# Mutational analysis of a nanobody interface with SecA

The target is preprotein translocase subunit SecA from Bacteroidota, possibly a single domain of it.

Target sequence: MLENSCYCCSGKAFEICCQPFLRGNRTPLIPEELMRSRYTAYVLANVDYLLETTLPSKRELYSRREIERWAKNSHWQKLEIIETEENIVMFKAYYRDKKLRPFVHYERSVFEQQEGKWYYADGTIIE

Starting nanobody, numbered sequentially along the chain: QVQLQESGGGLVQAGGSLRLSCAASGGTGRIVVMAWFRQAPGKAREFAAGINIVTDKTDYEDSVKGRFTISRDNAKNTMYLQMNSLKPEDTAVYYCAAALKFPSDLEDTKDEADYWGKGTQVTVSS

Predicted starting complex, target first:
């Protein structure tokens, strides 16, 4: 495994893929970029970034502690972008729990743009 | 695979200053937190200062606030601890720590650090 490869499985180096978004040096220009950076934030347990990139009106629906627990208790393995269409991203996140049992989180995510910035708005679990 | 190397320790008179360095090498692009801990003789290793590599937010143990300043040079992958107005009670081995995932608070880096340096001795004489 290349140590510099981005966690989001884009094939790019972390330094030119998700890191600029996480540092705030760049703003995601399309929903897929935001989704990839949010997946990387889960891998790194960067709860602040996850909340900051969630649609402001919906942030109170999420518990910081629950997000942190899931991020830290999961052994994240791979992100696979299945389909992108306008403001929708369908993806699979592969992970293992603390007992190393495999899971697939398959989600249809809806993103919204406010004041020129993309936010995660909603998600529907598929299957 | 990350290696941390501390330097800048030594003997200094009370009221003096020292600047510690922690150079990180190897696969350092995934480090998200760096921190300094210190261990005085007969005591547990305790948090002194920490820095969030992504946001540059810092935190300090109460007894060093206003006297110690943590900073970093992103281009050199090096963290610094500027220690001013040193007191005999600052005598300790100072350790650099790094984490690949964010702790809840920077002080929690002690329990969640993935890498530690070997330490550098700071001795403050009266």
């Amino acid at each position: 495994m290349l140590e510099n490869s981005c966690y989001c499985c884009s094939g790019k180096a972390f330094e030119i893929c998700c890191q600029p978004f996480l540092r705030g040096n760049r703003t995601p220009l399309i929903p897929e970029e935001l989704m990839r950076s949010r997946y990387t934030a889960y891998v790194l347990a960067n709860v602040d970034y996850l909340l900051e990139t969630t649609l402001p009106s919906k942030r109170e629906l999420y518990s910081r502690r629950e997000i942190e627990r899931w991020a830290k208790n999961s052994h994240w393995q791979k992100l696979e972008i299945i389909e992108t269409e306008e403001n929708i991203v369908m993806f699979k996140a592969y992970y293992r729990d603390k007992k190393l049992r495999p899971f697939v989180h398959y989600e249809r995510s809806v993103f919204e743009q406010q004041e020129g910035k993309w936010y995660y708005a909603d998600g529907t679990i598929i299957e | 695979q990350v290696q941390l190397q501390e330097s800048g320790g030594g003997l200094v008179q009370a009221g003096g200053s020292l600047r510690l360095s922690c150079a990180a090498s190897g696969g350092t692009g995934r480090i998200v937190v760096m921190a300094w801990f210190r261990q005085a003789p007969g005591k547990a290793r305790e948090f002194a200062a920490g820095i969030n590599i992504v946001t540059d937010k810092t935190d300090y143990e109460d007894s060093v606030k206003g006297r110690f300043t943590i900073s970093r040079d992103n281009a050199k992958n090096t963290m610094y601890l500027q220690m001013n107005s040193l007191k005999p009670e600052d005598t300790a081995v100072y350790y650099c720590a790094a984490a690949l995932k964010f702790p809840s608070d920077l002080e929690d880096t002690k329990d969640e650090a993935d890498y530690w340096g070997k330490g550098t001795q700071v001795t403050v004489s009266s």

Binding has not been measured for any of these designs, and every structure and effect described here comes from computational prediction.

## The CDR1 and CDR2 loops

The first candidate carries G29S/K57D, at binder positions in CDR1 and CDR2 that have no stable contact with the target. The pair is predicted to diminish binding and is set aside. The variant cannot be placed reliably on the target, so contacts do not explain the loss.

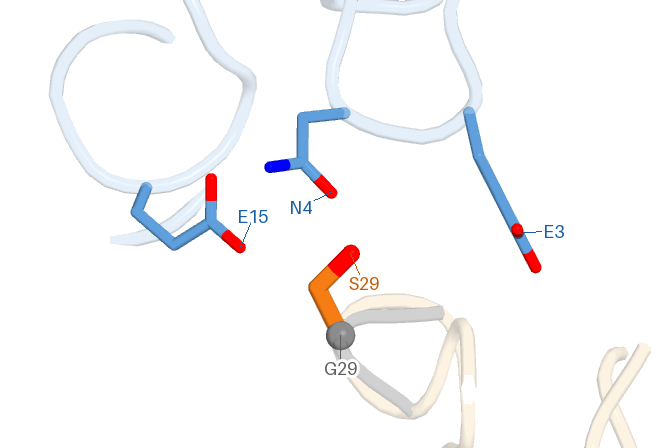
G29S is overlaid on the earlier design's pose, with the old residue in gray, the new one in orange and target residues E3, N4 and E15 in blue. Each close-up shows one of several predicted models, with close polar atoms joined by dashes; the description keeps to bonds found in a majority of the models.

G29N/F102D alters the same glycine together with F102 in CDR3, which rests against target L44, A45 and N46 and hydrogen-bonds through its backbone to L44 and K72. Predicted affinity is essentially unchanged, and the starting design stays. D102 keeps the backbone bonds but loses the packing. N29 engages target E3 and Y7, while binder V54 gains contacts with target F14, Q19 and L44. These additions may offset the missing ring.

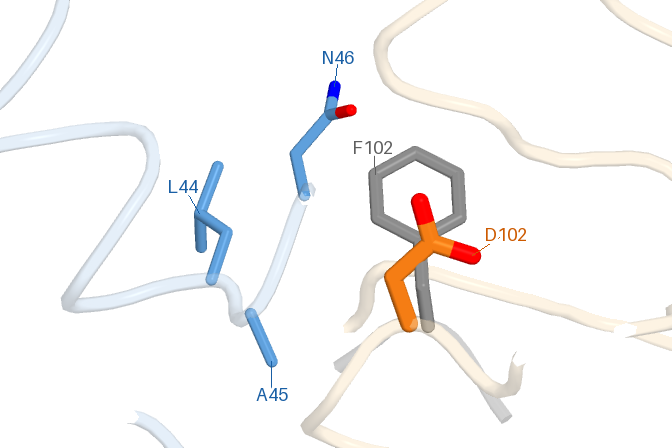
F102D is shown with target L44, A45 and N46.

I53V shortens a CDR2 residue that only grazes target R23. The calculation is indifferent, and the mutation is not kept. V53 hydrogen-bonds to R23 through its backbone, which suggests that the deleted methyl group contributes little.

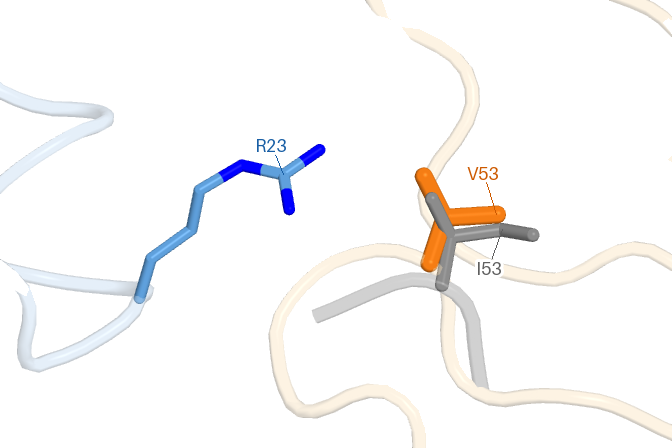
I53V is shown beside target R23.

V32L lengthens a CDR1 side chain that lies against target L44. Predicted affinity falls, and valine is retained. No reliable model of the complex emerges, so poor accommodation of the longer leucine is only a conjecture.

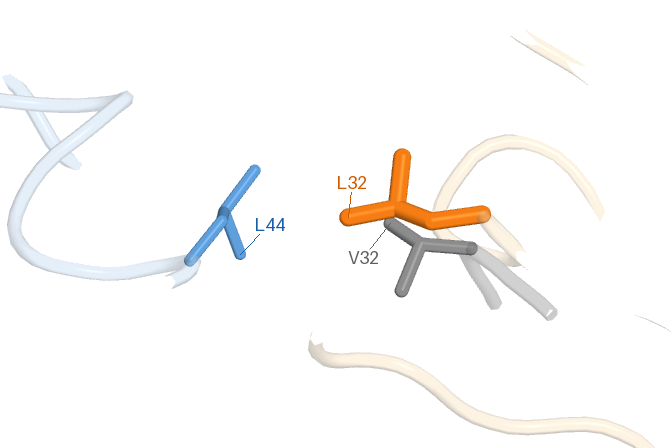
V32L is shown beside target L44.

G29S/P103T combines a mutation of the noncontacting glycine with one of CDR3 residue P103, which brushes target K72. The result is a large predicted gain, and this candidate becomes the best design so far. S29 packs against target E3 and hydrogen-bonds to its backbone, whereas T103 remains marginal. Binder V54 gains contacts with target F14 and Q19, and binder K101 with A45, although F102 loses its backbone bond to K72.

The serine may anchor CDR1, and removing proline may let CDR3 settle differently. Neither mutation can be credited alone, particularly as G29S is also part of the disfavored first candidate.

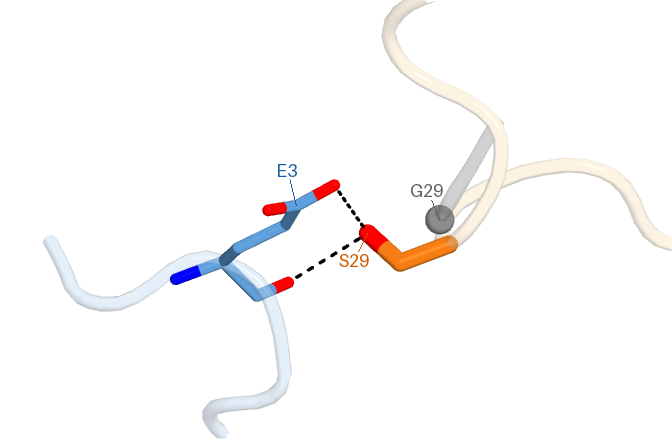
G29S is shown near target E3, with the earlier binder overlaid on the new pose.

## Around target L22 and R23

On this new background, T55D puts a negative charge at a CDR2 position in light contact with target L22 and R23. It is strongly disfavored by the calculation and is dropped. D55 forms no salt bridge with R23, binder V54 loses its backbone bond to target Q19, and S29 no longer packs against E3. A carboxylate beside leucine probably gives up some hydration without finding a partner.

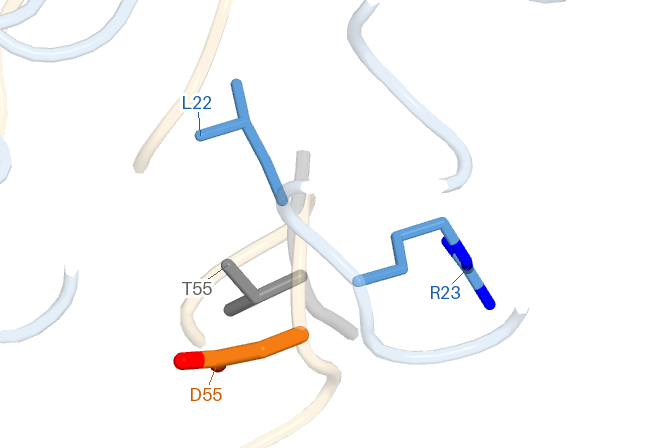
T55D is shown with target L22 and R23.

T55L gives the same loosely engaged position a larger, nonpolar side chain. It is predicted to boost binding and joins G29S/P103T in the best design so far. L55 packs against target L22, while binder V54 shifts from L22 to L44. Binder K101 also reaches L44, and the I53 backbone bonds to target R23, although a salt bridge between binder D56 and R23 disappears. Better coverage of the two target leucines plausibly outweighs that lost ion pair.

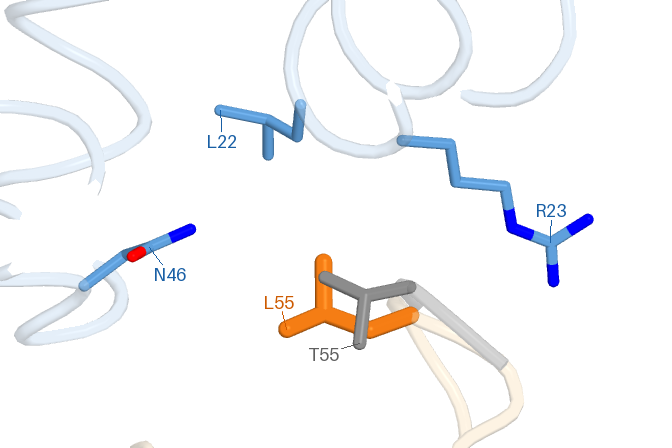
T55L is shown with target L22, R23 and N46.

S29N/L55N places asparagine at binder S29, which now only skims target E3 and N4, and at L55, the partner of target L22. This brings a predicted loss, and neither is kept. N29 hydrogen-bonds to E3 and N4, but N55 hardly reaches L22. Binder V54 moves back from L44 to L22, the D56 salt bridge returns, and K101 loses its packing against target K72. The likeliest reading is that new polar contacts cannot replace the hydrophobic packing around position 55.

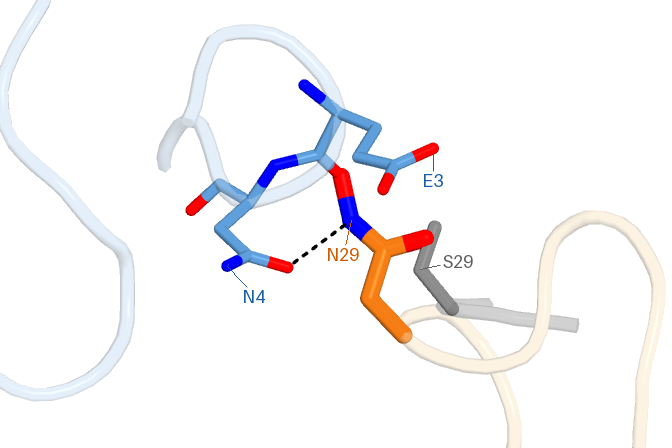
S29N is shown with target E3 and N4.

S29V/D56S changes binder residues with only glancing contacts, S29 to target E3 and N4 and D56 to R23. Predicted affinity holds level, and the pair is not adopted. V29 has no persistent contact, while S56 hydrogen-bonds to R23. Either the serine at position 29 matters little in this background, or the new bond compensates for its removal.

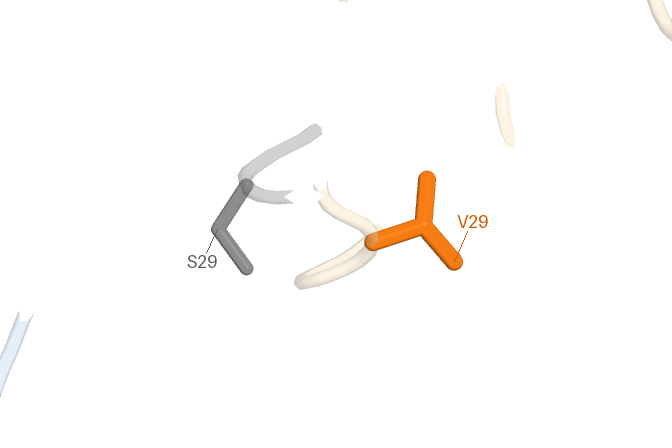
S29V is shown with the earlier binder overlaid on the new pose and no target residue near enough to draw.

I53D/T103N replaces binder I53, whose backbone bonds to target R23, and T103, which lies at the margin of target K72. The calculation disfavors the pair, and it is discarded. Both positions keep their contacts, but binder S104 loses its hydrogen bond to target E68. An indirect disturbance of CDR3 is possible, though the responsible mutation cannot be identified.

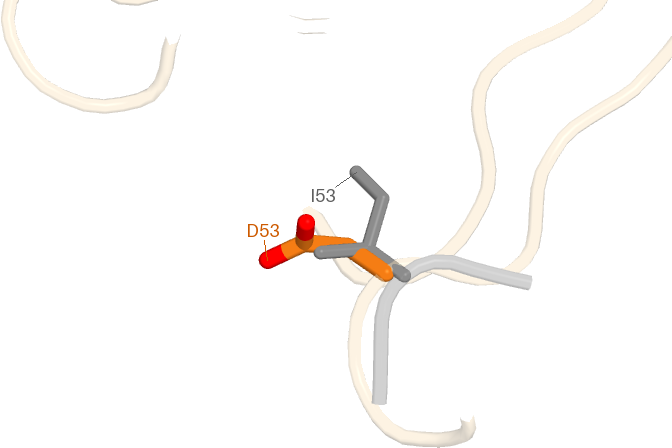
I53D is shown with no target residue within drawing distance.

## Around target L44 and K72

R30K/K101S alters two basic binder residues. R30 lies against target Y7 and bonds to the S5 backbone, while K101 packs along target L44, A45 and K72 and bonds to the backbones of V43 and A71. Predicted affinity falls, so both original residues stay. K30 has no lasting contact, and S101 retains only faint ones. Lysine apparently cannot reproduce the flat guanidinium group of arginine, and serine is probably too short, but their separate costs are unknown.

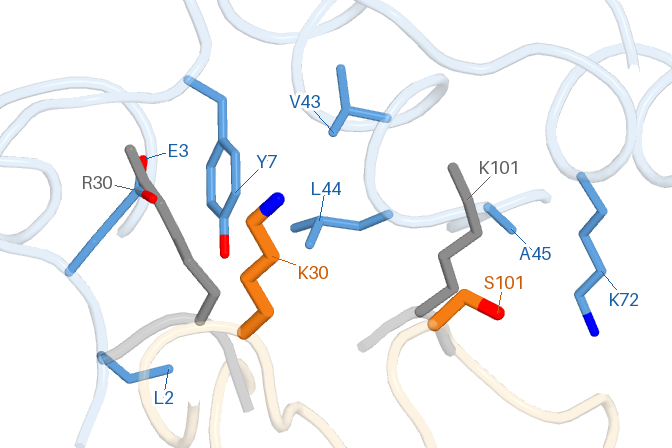
R30K and K101S are shown with target L2, E3, Y7, V43, L44, A45 and K72.

K101R/F102I exchanges that same lysine along with its neighbor F102, whose ring covers target L44, A45 and N46. A large predicted loss follows, and the pair is rejected. R101 preserves the packing and bonds to the target backbone at A71, K72 and S74, though no longer at V43. I102 keeps the backbone bond with L44 but loses A45. Since arginine remains well engaged, removal of the ring is the more likely cause.

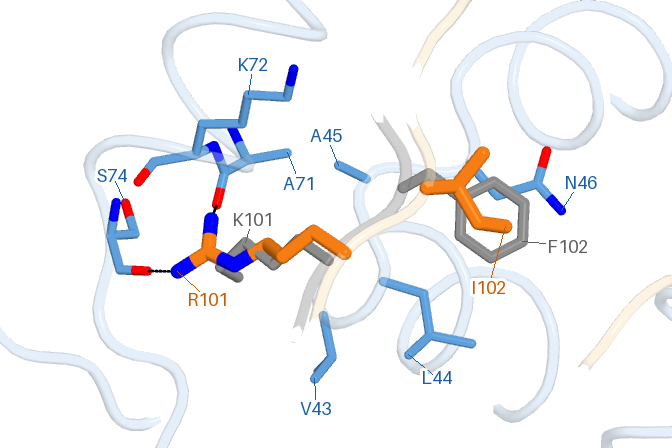
K101R and F102I are shown with target V43 to N46, A71, K72 and S74.

L55I/T103P swaps the binder leucine on target L22 for its isomer and restores proline where threonine brushes target K72. The calculation shows no appreciable difference, leaving the best design so far in place. I55 still packs against L22 and P103 remains peripheral, while D56 regains its salt bridge and K101 loses packing against K72. Position 55 seems to accept either aliphatic residue, and threonine at 103 appears dispensable in this combination.

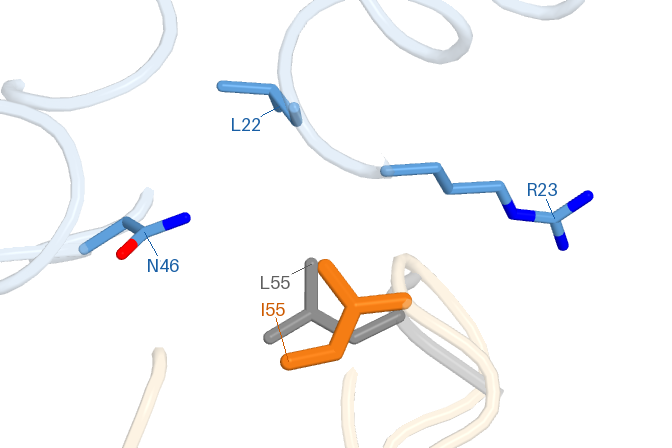
L55I is shown with target L22, R23 and N46.

F102L changes only the binder ring that spans target L44, A45 and N46. Predicted affinity falls sharply, and phenylalanine is retained. Like isoleucine, leucine preserves the backbone bond with L44 but misses A45. Binder K101 also loses L44 and S104 loses target E68, despite new CDR2 packing against L22 and R23. Hydrophobicity alone seems insufficient here, and the flat ring may help position the surrounding loop.

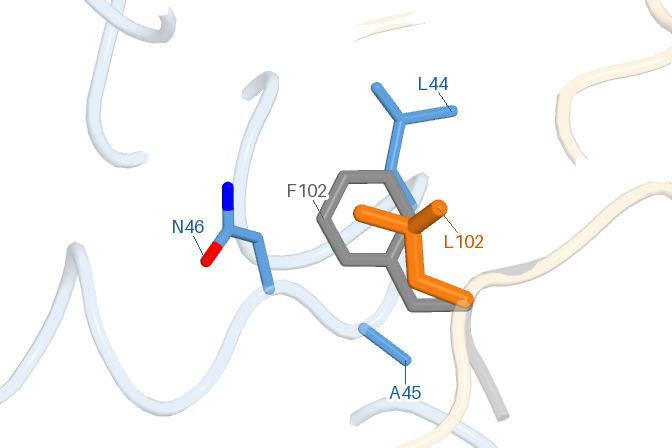
F102L is shown with target L44, A45 and N46.

K101Q removes the charge from the binder lysine that bonds to target V43 and A71 and lies along L44, A45 and K72. Predicted binding is about the same, and lysine stays. Q101 retains the packing and the V43 bond, losing only that to A71. Reach and a hydrogen-bond donor may therefore matter more than charge, consistent with the sparse contacts of serine and the extensive ones of arginine.

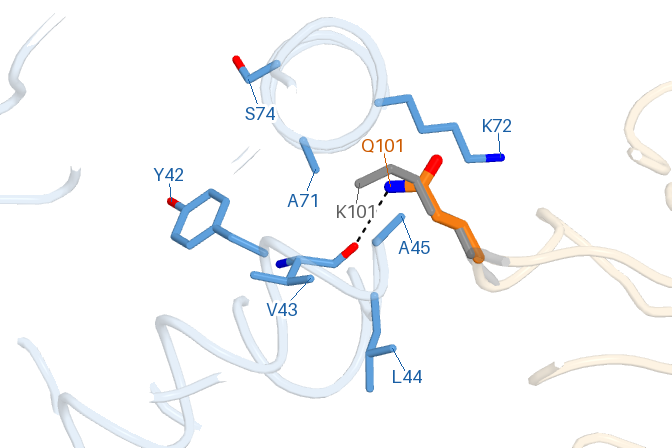
K101Q is shown with target Y42 to A45, A71, K72 and S74.

S104F puts an aromatic ring in place of the CDR3 hydroxyl that hydrogen-bonds to target E68. It is predicted to diminish binding and is not carried forward. F104 merely grazes target R64 and E68, so a polar bond appears to be given up for little packing on this charged surface.

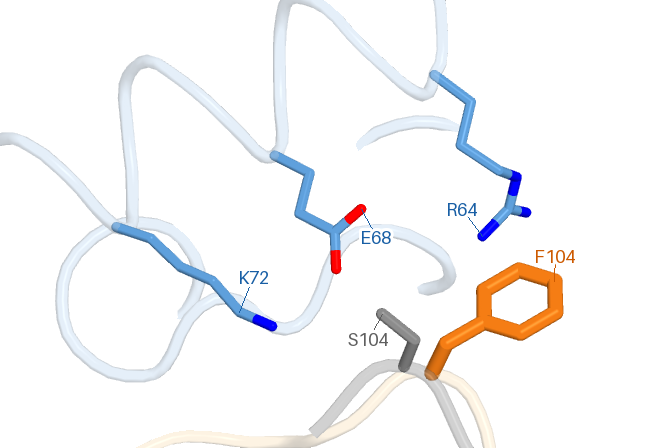
S104F is shown with target R64, E68 and K72.

V32I enlarges a binder valine that, in the best design so far, lightly touches target Y7 and L44. The mutation is disfavored by the calculation and is dropped. I32 does pack against L44, so the contacts alone do not explain the result. Together with V32L, it suggests that this position tolerates little extra bulk.

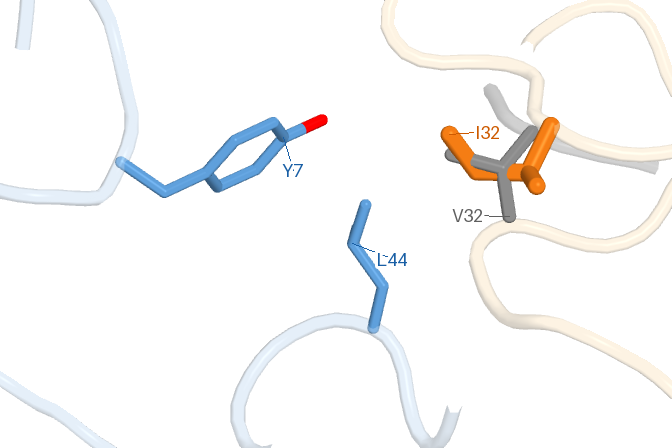
V32I is shown with target Y7 and L44.

F102Y adds a hydroxyl to the binder ring lying on target L44, A45 and N46. The predicted loss is large, and F102 is kept. Tyrosine preserves the existing contacts and even adds a hydrogen bond to N46, leaving no evident cause. A cost of desolvating or accommodating the hydroxyl is one possibility.

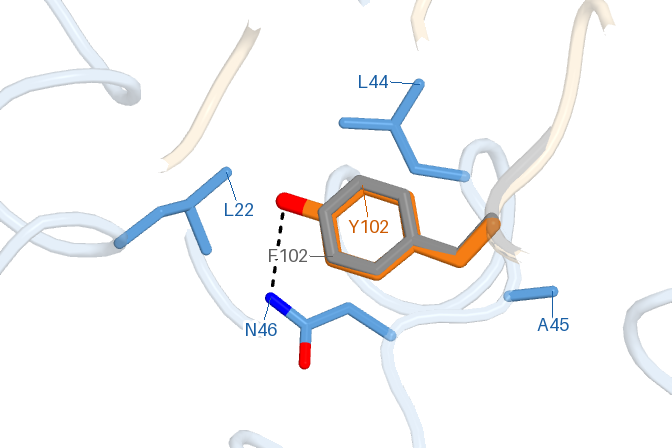
F102Y is shown with target L22, L44, A45 and N46.

## The interface as a whole

The best design overall carries G29S/T55L/P103T. Its interface is modelled with confidence, and it represents a large predicted gain over the starting nanobody.

Final sequence: QVQLQESGGGLVQAGGSLRLSCAASGGTSRIVVMAWFRQAPGKAREFAAGINIVLDKTDYEDSVKGRFTISRDNAKNTMYLQMNSLKPEDTAVYYCAAALKFTSDLEDTKDEADYWGKGTQVTVSS

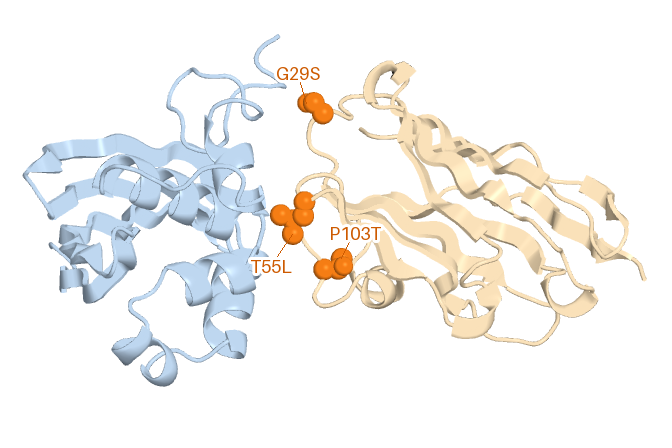
The whole complex is shown with the target in pale blue, the binder in pale orange and the side chains introduced by G29S/T55L/P103T as orange spheres.

The predictions favor a binder that covers the target's nonpolar residues while hydrogen-bonding to the nearby backbone. In CDR3, the clearest preference is for phenylalanine at position 102, over target L44, A45 and N46. Leucine and tyrosine are each strongly disfavored there, as is isoleucine alongside K101R, and aspartate breaks even in a pairing with G29N that may mask its cost. Position 101 suits a long hydrogen-bond donor such as lysine or glutamine, and position 104 favors serine over a bulky ring opposite target E68. Binder E112 forms a salt bridge with target K72, though its importance is untested.

In CDR2, the predictions favor leucine, or probably isoleucine, at position 55 against target L22. Binder V54 then covers target F14 and L44, and the loop backbone bonds to Q19 and R23. In CDR1, they support keeping arginine at position 30 against target S5 and Y7, and valine at 32. G29S/P103T is favored as a pair, although each residue can be replaced in another pairing without a clear predicted loss.

The changes to avoid are extra bulk at binder positions 32 and 104, aspartate and probably asparagine at 55, and even conservative replacement of F102. An added hydrogen bond or salt bridge is not in itself a sign of higher predicted affinity on this surface.